This site poses a mixed chemical problem: acidic side chains and an arginine lie among hydrophobic and aromatic patches, so a binder must cover nonpolar surface while accommodating nearby charges. The target is a ferredoxin from Alteromonadaceae, and the binder is a nanobody. Every structure, gain, loss and unchanged result below is a computed estimate, not a measurement.

Target: MKHKVKIEPAGLEFEAEEFDSILEAAEKAGIDFPYRCRQGVCTACVCINKNGGKVSYGDMPPVITPDEEEKGYTFCCIGHALSDLVLYHPNIEK

Starting nanobody: QVQLVESGGGLVQAGGSLRLSCAASGFTGRIIDMAWYRQAPGKEREWVAAINWELDLTRYADSVKGRFTISRDNAKNTVYLQMNSLKPEDTAVYYCNVLGRDRSQGIPEYWGQGTQVTVSA

Computed backbone of the complex, before any changes:
Amino acid sequence: MKHKVKIEPAGLEFEAEEFDSILEAAEKAGIDFPYRCRQGVCTACVCINKNGGKVSYGDMPPVITPDEEEKGYTFCCIGHALSDLVLYHPNIEK
Amino acid sequence: QVQLVESGGGLVQAGGSLRLSCAASGFTGRIIDMAWYRQAPGKEREWVAAINWELDLTRYADSVKGRFTISRDNAKNTVYLQMNSLKPEDTAVYYCNVLGRDRSQGIPEYWGQGTQVTVSA
Repeated sequence: MKHKVKIEPAGLEFEAEEFDSILEAAEKAGIDFPYRCRQGVCTACVCINKNGGKVSYGDMPPVITPDEEEKGYTFCCIGHALSDLVLYHPNIEK
Repeated sequence: QVQLVESGGGLVQAGGSLRLSCAASGFTGRIIDMAWYRQAPGKEREWVAAINWELDLTRYADSVKGRFTISRDNAKNTVYLQMNSLKPEDTAVYYCNVLGRDRSQGIPEYWGQGTQVTVSA
């Protein structure tokens, strides 16, 4: 199953298979996507989910406070798209 | 030329506190996040804490949660690590690391030279 991921404000789009993390899908599309740990414990891969799209972390969810969850913080290195997504990240550019 | 200058290391007794600073200069782009790593003799370098520059989001290694606090001064491009309740196991060289965004180099990673922290029993 493929989903469309759009990155604002740059306007980049790429497709993400459900079996790939958002980060892996971006890399397959040739997009420079920031990361450090790839394990959901650091801050480098975090985007803001803007459209209420569905993201799954499977059996290894990141530690997210209720306030962070309400803000839409999404750990893209371990998160998998289950719907079309609109994500905010000011440092991801074409 | 990107430069990272760490300061604030030293010798302290167990239970004590230190505050590390890392000033970043020479960027032509933006800071994505800044992080602290540490390396004890004979061990691999390990991540300690990070702060996402845009979101002001912080995260910590389990071994330092509740004792260390990362913070930033955006006007000075400076990150701090407040280290409280120090233990001998915290003895290491502490390194500042910056993940930047640069149009010509993508997402470059930069390291400081390190500052020694020694915690005596």

Numbering runs sequentially along each chain, without an antibody scheme. All changes are in the binder, and each mutant is compared with the parent sequence, the best design so far.

## Mutant 1

What do Asn97→Lys and Glu109→Asp do in CDR3?

Prediction: A large loss. Both original residues engage the target's Arg36, Asn97 by a hydrogen bond and Glu109 by a salt bridge. The mutant has no reliable modelled pose. Lysine may repel the arginine, but the shorter acid could also contribute.

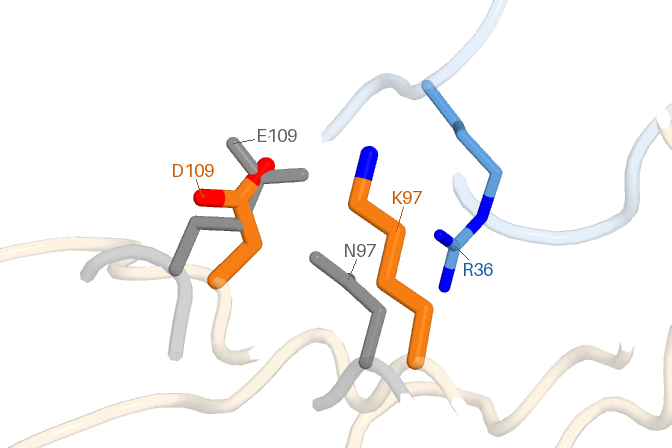
Asn97→Lys and Glu109→Asp beside the target's Arg36, with old side chains gray, new ones orange and target residues blue. Throughout, dashed lines are the polar contacts of just the one model drawn; the text follows the consensus of the predictions, so the two can differ.

## Mutant 2

How does CDR3 respond to Asn97→Ser with Gly106→Asp?

Prediction: Essentially no change. Serine, also small and polar, keeps the hydrogen bond to the target's Arg36. Asp106 finds no lasting partner, and the binder's Arg101 loses its salt bridge to the target's Asp32.

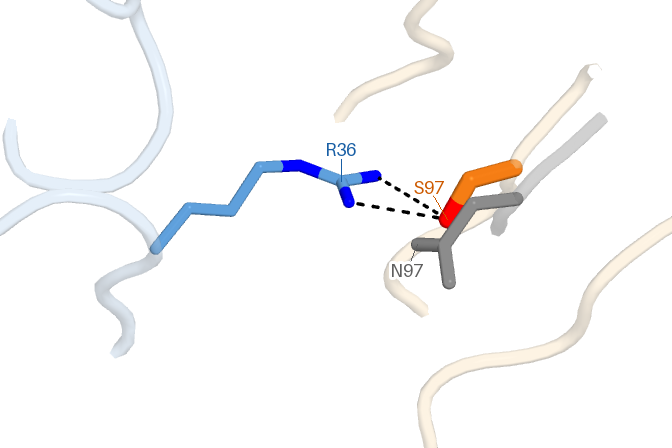
Asn97→Ser with the target's Arg36.

## Mutant 3

What follows from Arg30→Lys in CDR1 and Glu54→Arg in CDR2?

Prediction: The effect is neutral. Lys30 gives up arginine's bonds to the target's Pro90, Asn91 and Glu93, suggesting they are dispensable. Position 54 rests against the target's Pro90 with either charge.

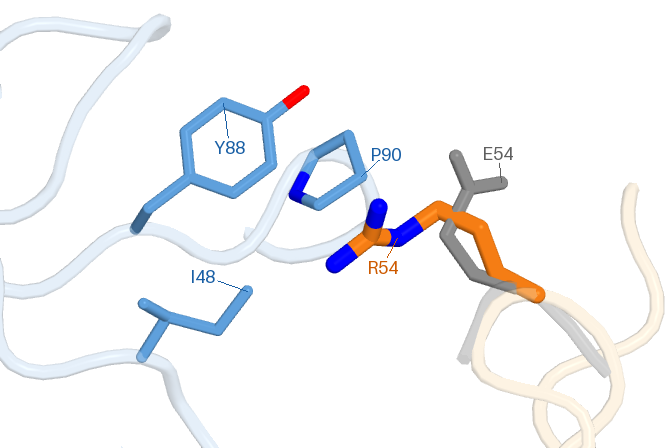
Glu54→Arg near the target's Ile48, Tyr88 and Pro90.

## Mutant 4

Do Ile31→Val in CDR1 and Val98→Thr in CDR3 matter?

Prediction: Hardly at all. Before and after, these positions only graze the target's Asn91 and Arg36, respectively, so they probably contribute little.

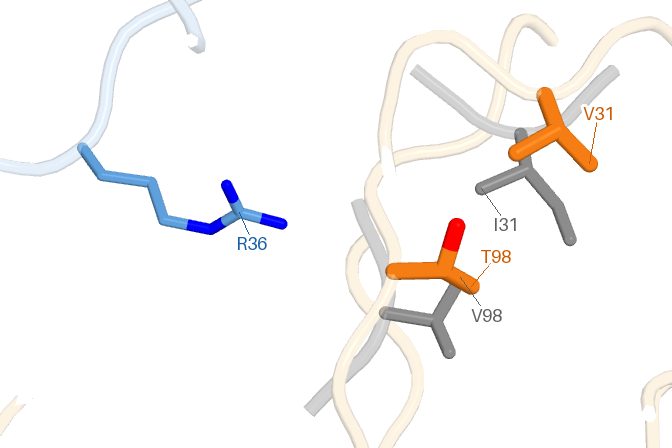
Val98→Thr and Ile31→Val with the target's Arg36.

## Mutant 5

How does Leu57→Val in CDR2 fare with Ile107→Asn in CDR3?

Prediction: About level with the parent sequence. Valine still meets the target's Thr43, Val46 and Tyr73 but no longer reaches Glu68. Asn107 trades packing along the target's Asp32, Phe33 and Pro34 for a hydrogen bond to Asp32. New polar contacts elsewhere in CDR2 may compensate.

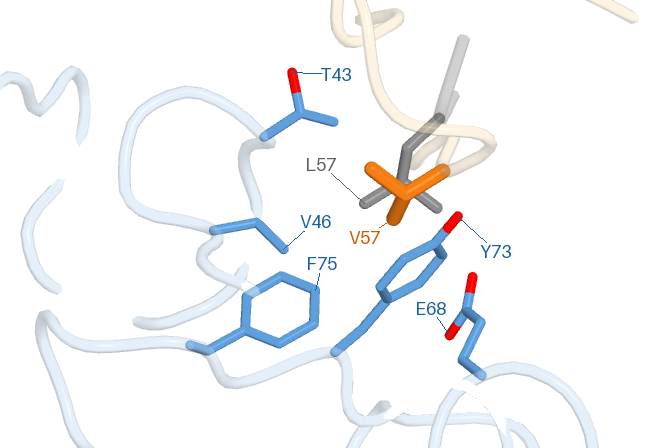
Leu57→Val among the target's Thr43, Val46, Glu68, Tyr73 and Phe75.

## Mutant 6

What comes of Arg59→Met in CDR2 and Leu99→Phe in CDR3?

Prediction: A clear loss, with no dependable pose. In the parent sequence, Arg59 lies along the target's Val41, Cys42 and Thr43, bonds to the Val63 backbone and pairs with Glu68. Methionine cannot supply those polar interactions, although phenylalanine might also crowd the target's Arg36, where Leu99 packs.

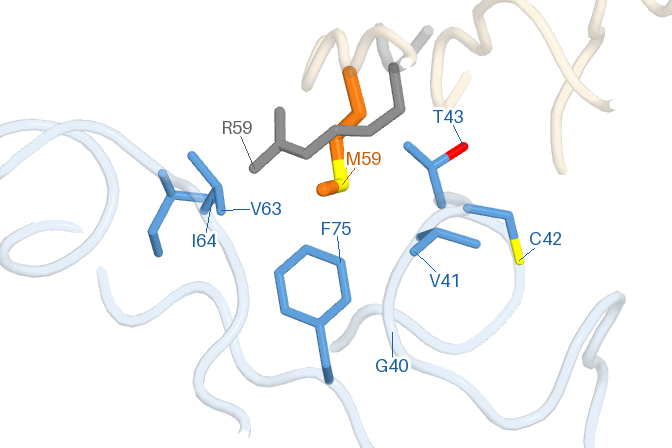
Arg59→Met near the target's Val41, Cys42, Thr43 and Val63.

## Mutant 7

What about Ile32→Val in CDR1 with Leu57→Ile in CDR2?

Prediction: Neither gain nor loss. Val32 keeps the target's Pro34 and Asn91 and adds Ala44, while Ile57 touches the same residues as leucine. These similar aliphatic shapes appear interchangeable here.

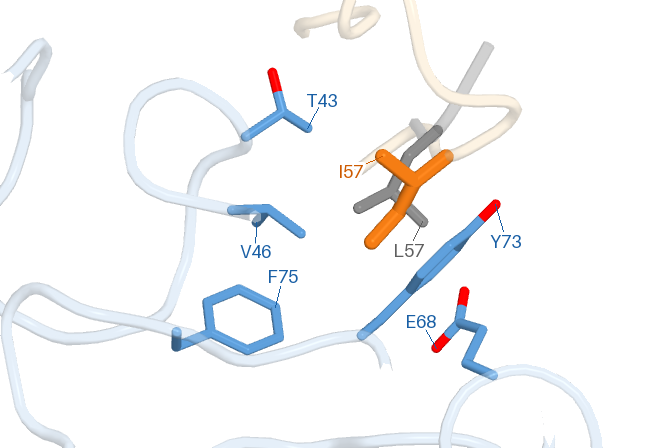
Leu57→Ile with the target's Thr43, Val46, Glu68 and Tyr73.

## Mutant 8

Where do Arg59→Lys in CDR2 and Ile107→Thr in CDR3 lead?

Prediction: To much the same result. Lysine packs less extensively but preserves the bond to the target's Val63 backbone and the salt bridge to Glu68, suggesting that a long cation is what counts. Thr107 retains only the target's Pro34.

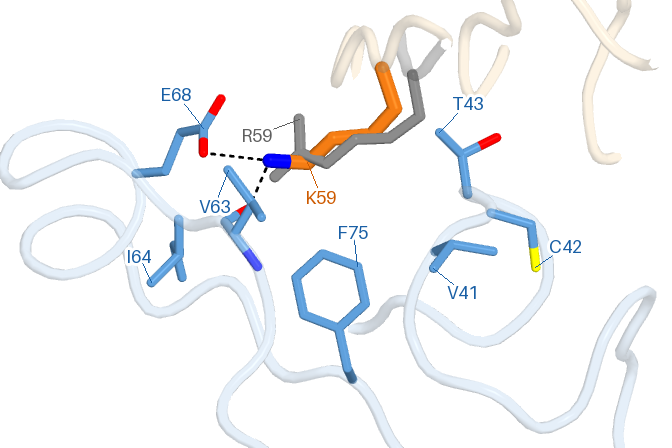
Arg59→Lys near the target's Thr43, Val63 and Glu68.

## Mutant 9

How do Leu55→Ser and Arg59→Phe affect CDR2?

Prediction: They bring a large loss, and the pose becomes uncertain. Serine is a poor substitute for leucine against the target's Val46, Ile48 and Tyr73, and phenylalanine cannot form the salt bridge to Glu68. Either could be responsible.

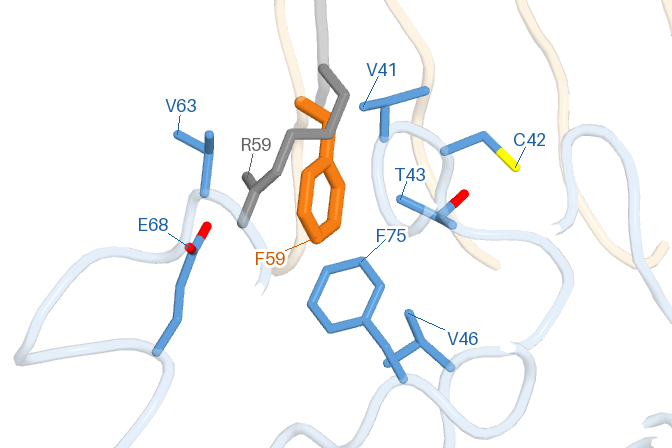
Arg59→Phe near the target's Thr43, Val63 and Glu68.

## Mutant 10

What happens with Ile32→Leu in CDR1 and Arg59→Asp in CDR2?

Prediction: The loss is large, and no convincing pose emerges. Asp59 would bring negative charge toward the target's Glu68, a likelier cause than reshaping residue 32 beside the target's Pro34, though neither change is tested alone.

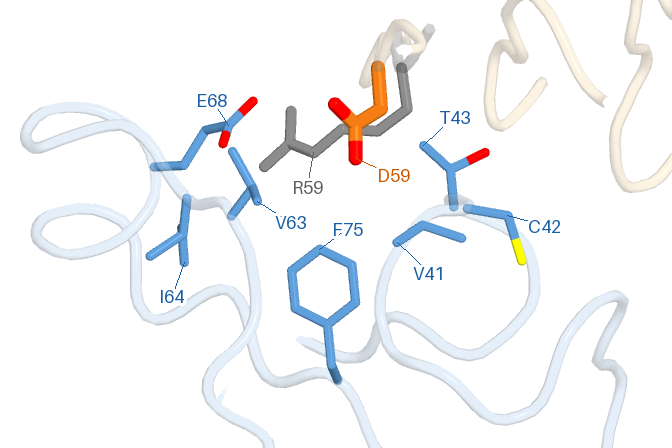
Arg59→Asp with the target's Val41, Thr43, Val63 and Glu68.

## Mutant 11

What is the effect of Ile51→Leu in CDR2 with Gly106→Asp in CDR3?

Prediction: No appreciable difference. Either residue at 51 merely brushes the target's Thr43. Asp106 sits near the target's like-charged Asp32, which again loses its salt bridge with the binder's Arg101, so this edge seems forgiving.

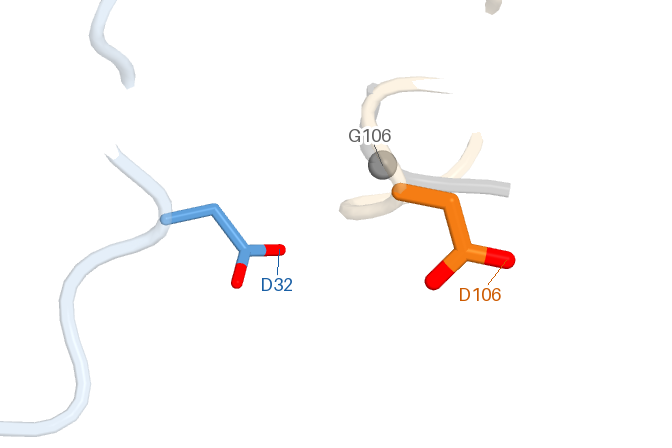
Gly106→Asp beside the target's Asp32.

## Mutant 12

How do Glu54→Val in CDR2 and Leu99→Gln in CDR3 compare?

Prediction: The mutant holds steady. Valine maintains contact with the target's Pro90. Glutamine packs against the target's Arg36 as leucine does and adds a hydrogen bond to the Tyr35 backbone, without evident benefit.

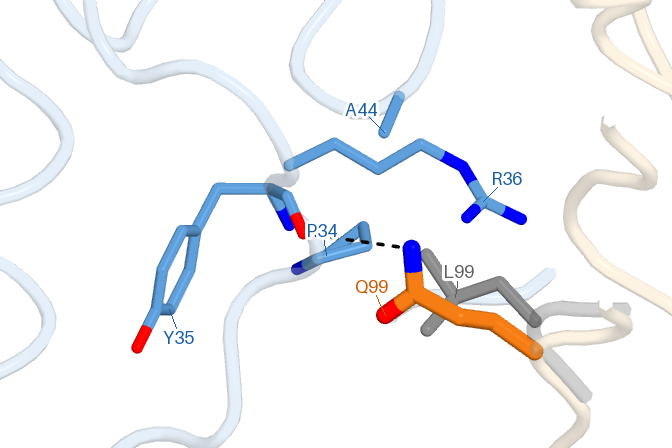
Leu99→Gln near the target's Pro34, Tyr35, Arg36 and Ala44.

## Mutant 13

What results from Arg59→Trp in CDR2 with Glu109→Asp in CDR3?

Prediction: A large loss, without a trustworthy pose. Tryptophan offers bulk but no charge for the target's Glu68, consistent with a need for a cation. However, Asp109 also appears in mutant 1 and may share the blame.

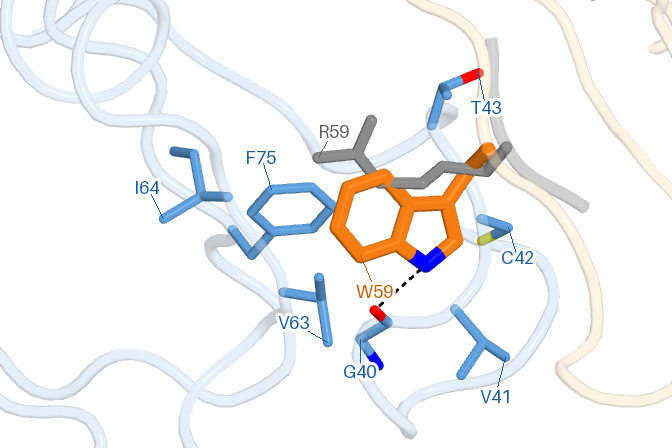
Arg59→Trp near the target's Val41, Cys42, Thr43 and Val63.

## Mutant 14

What do Leu57→Phe in CDR2 and Glu109→Asn in CDR3 produce?

Prediction: A large gain, making this the parent sequence. Phe57 keeps leucine's contacts with the target's Thr43, Val46, Glu68 and Tyr73 and also reaches Phe75. Asn109 gives up the salt bridge to the target's Arg36, which thus seems inessential. The ring probably fills its patch better, although the two changes are not separated.

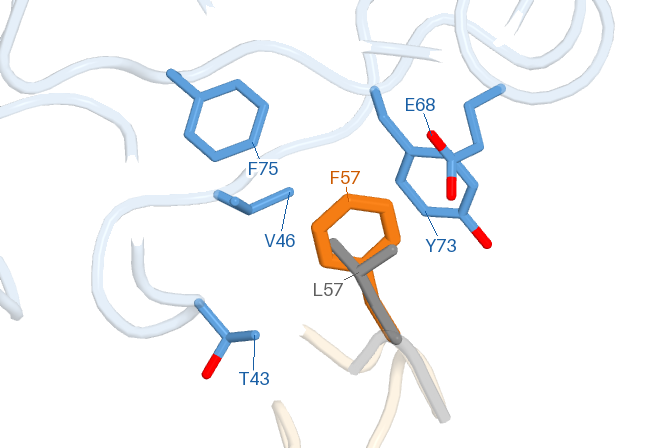
Leu57→Phe among the target's Thr43, Val46, Glu68, Tyr73 and Phe75.

## Mutant 15

How does CDR2 take Asn52→Leu and Leu55→Phe?

Prediction: With a clear gain, and both changes carry forward. Leu52 exchanges a hydrogen bond to the target's Thr43 backbone for packing against Thr43 and Val46. Phe55 keeps the target's Ile48 and Tyr88, leaves Val46 and Cys47, and picks up Tyr73 and Pro90. Together they plausibly cover this nonpolar surface more fully.

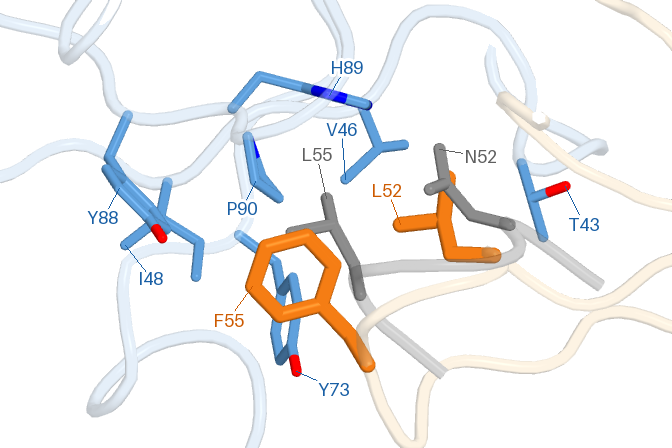
Leu55→Phe and Asn52→Leu with the target's Thr43, Val46, Ile48, Tyr73, Tyr88 and Pro90.

## Mutant 16

What follows Glu54→Lys and Phe57→Ala in CDR2?

Prediction: A large loss. Lys54 still touches the target's Pro90, but Ala57 retains only Tyr73 from the ring's broad footprint. Since position 54 tolerates arginine and valine in earlier mutants, the missing ring is the likelier cause.

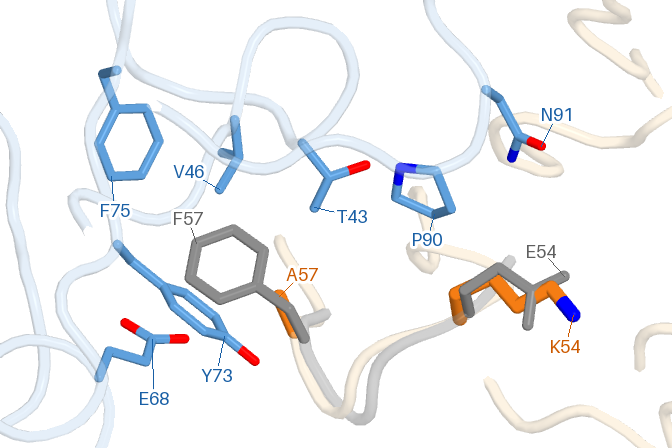
Phe57→Ala and Glu54→Lys near the target's Val46, Tyr73, Phe75 and Pro90.

## Mutant 17

How do Arg30→Lys in CDR1 and Arg101→Asn in CDR3 fare?

Prediction: The pair gives a clear gain and is kept. Lys30 loses hydrogen bonds to the target's Pro90 and Asn91 but holds the salt bridge to Glu93. Asn101 drops the salt bridge to the target's Asp32 and bonds to the backbone of Asn91 instead of Glu93 and Lys94. The binder's Ile32 and Glu54 also gain contacts with the target's Asn91. Smaller side chains may let the loops settle, but the contacts do not clearly explain the gain.

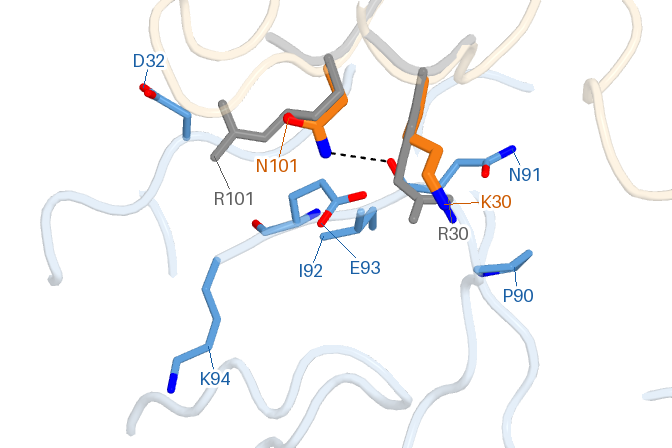
Arg30→Lys and Arg101→Asn near the target's Asp32, Pro90, Asn91, Glu93 and Lys94.

## What this target wants

Mutant 17 is the best design overall, a large predicted gain over the start with a confidently modelled interface. It carries Arg30→Lys, Asn52→Leu, Leu55→Phe, Leu57→Phe, Arg101→Asn and Glu109→Asn.

Final nanobody: QVQLVESGGGLVQAGGSLRLSCAASGFTGKIIDMAWYRQAPGKEREWVAAILWEFDFTRYADSVKGRFTISRDNAKNTVYLQMNSLKPEDTAVYYCNVLGNDRSQGIPNYWGQGTQVTVSA

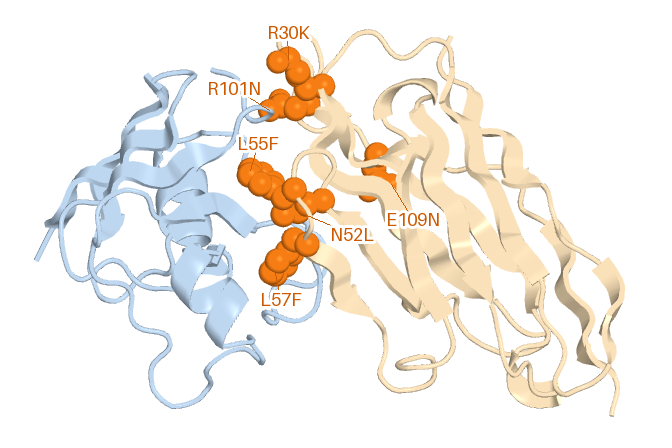
The final complex, target pale blue and binder pale orange, with side chains that differ from the start as orange spheres.

The predictions favor a hydrophobic CDR2, with Leu52, Phe55 and Phe57 covering the target's Val46, Ile48, Tyr73, Phe75 and Tyr88. Beside them, position 59 appears to need arginine or lysine for the target's Glu68 and Val63 backbone. The target's Arg36 is met by the binder's Asp33, Tyr37 and a small polar residue at 97, while Lys30 and Asn101 together suit the target's stretch from Asn91 to Glu93. Positions 54, 106 and 107 seem permissive.

The predictions argue against an uncharged or acidic residue at 59 and alanine at 57. Serine at 55, lysine at 97 and aspartate at 109 also warrant caution, though each appears only alongside another suspect change.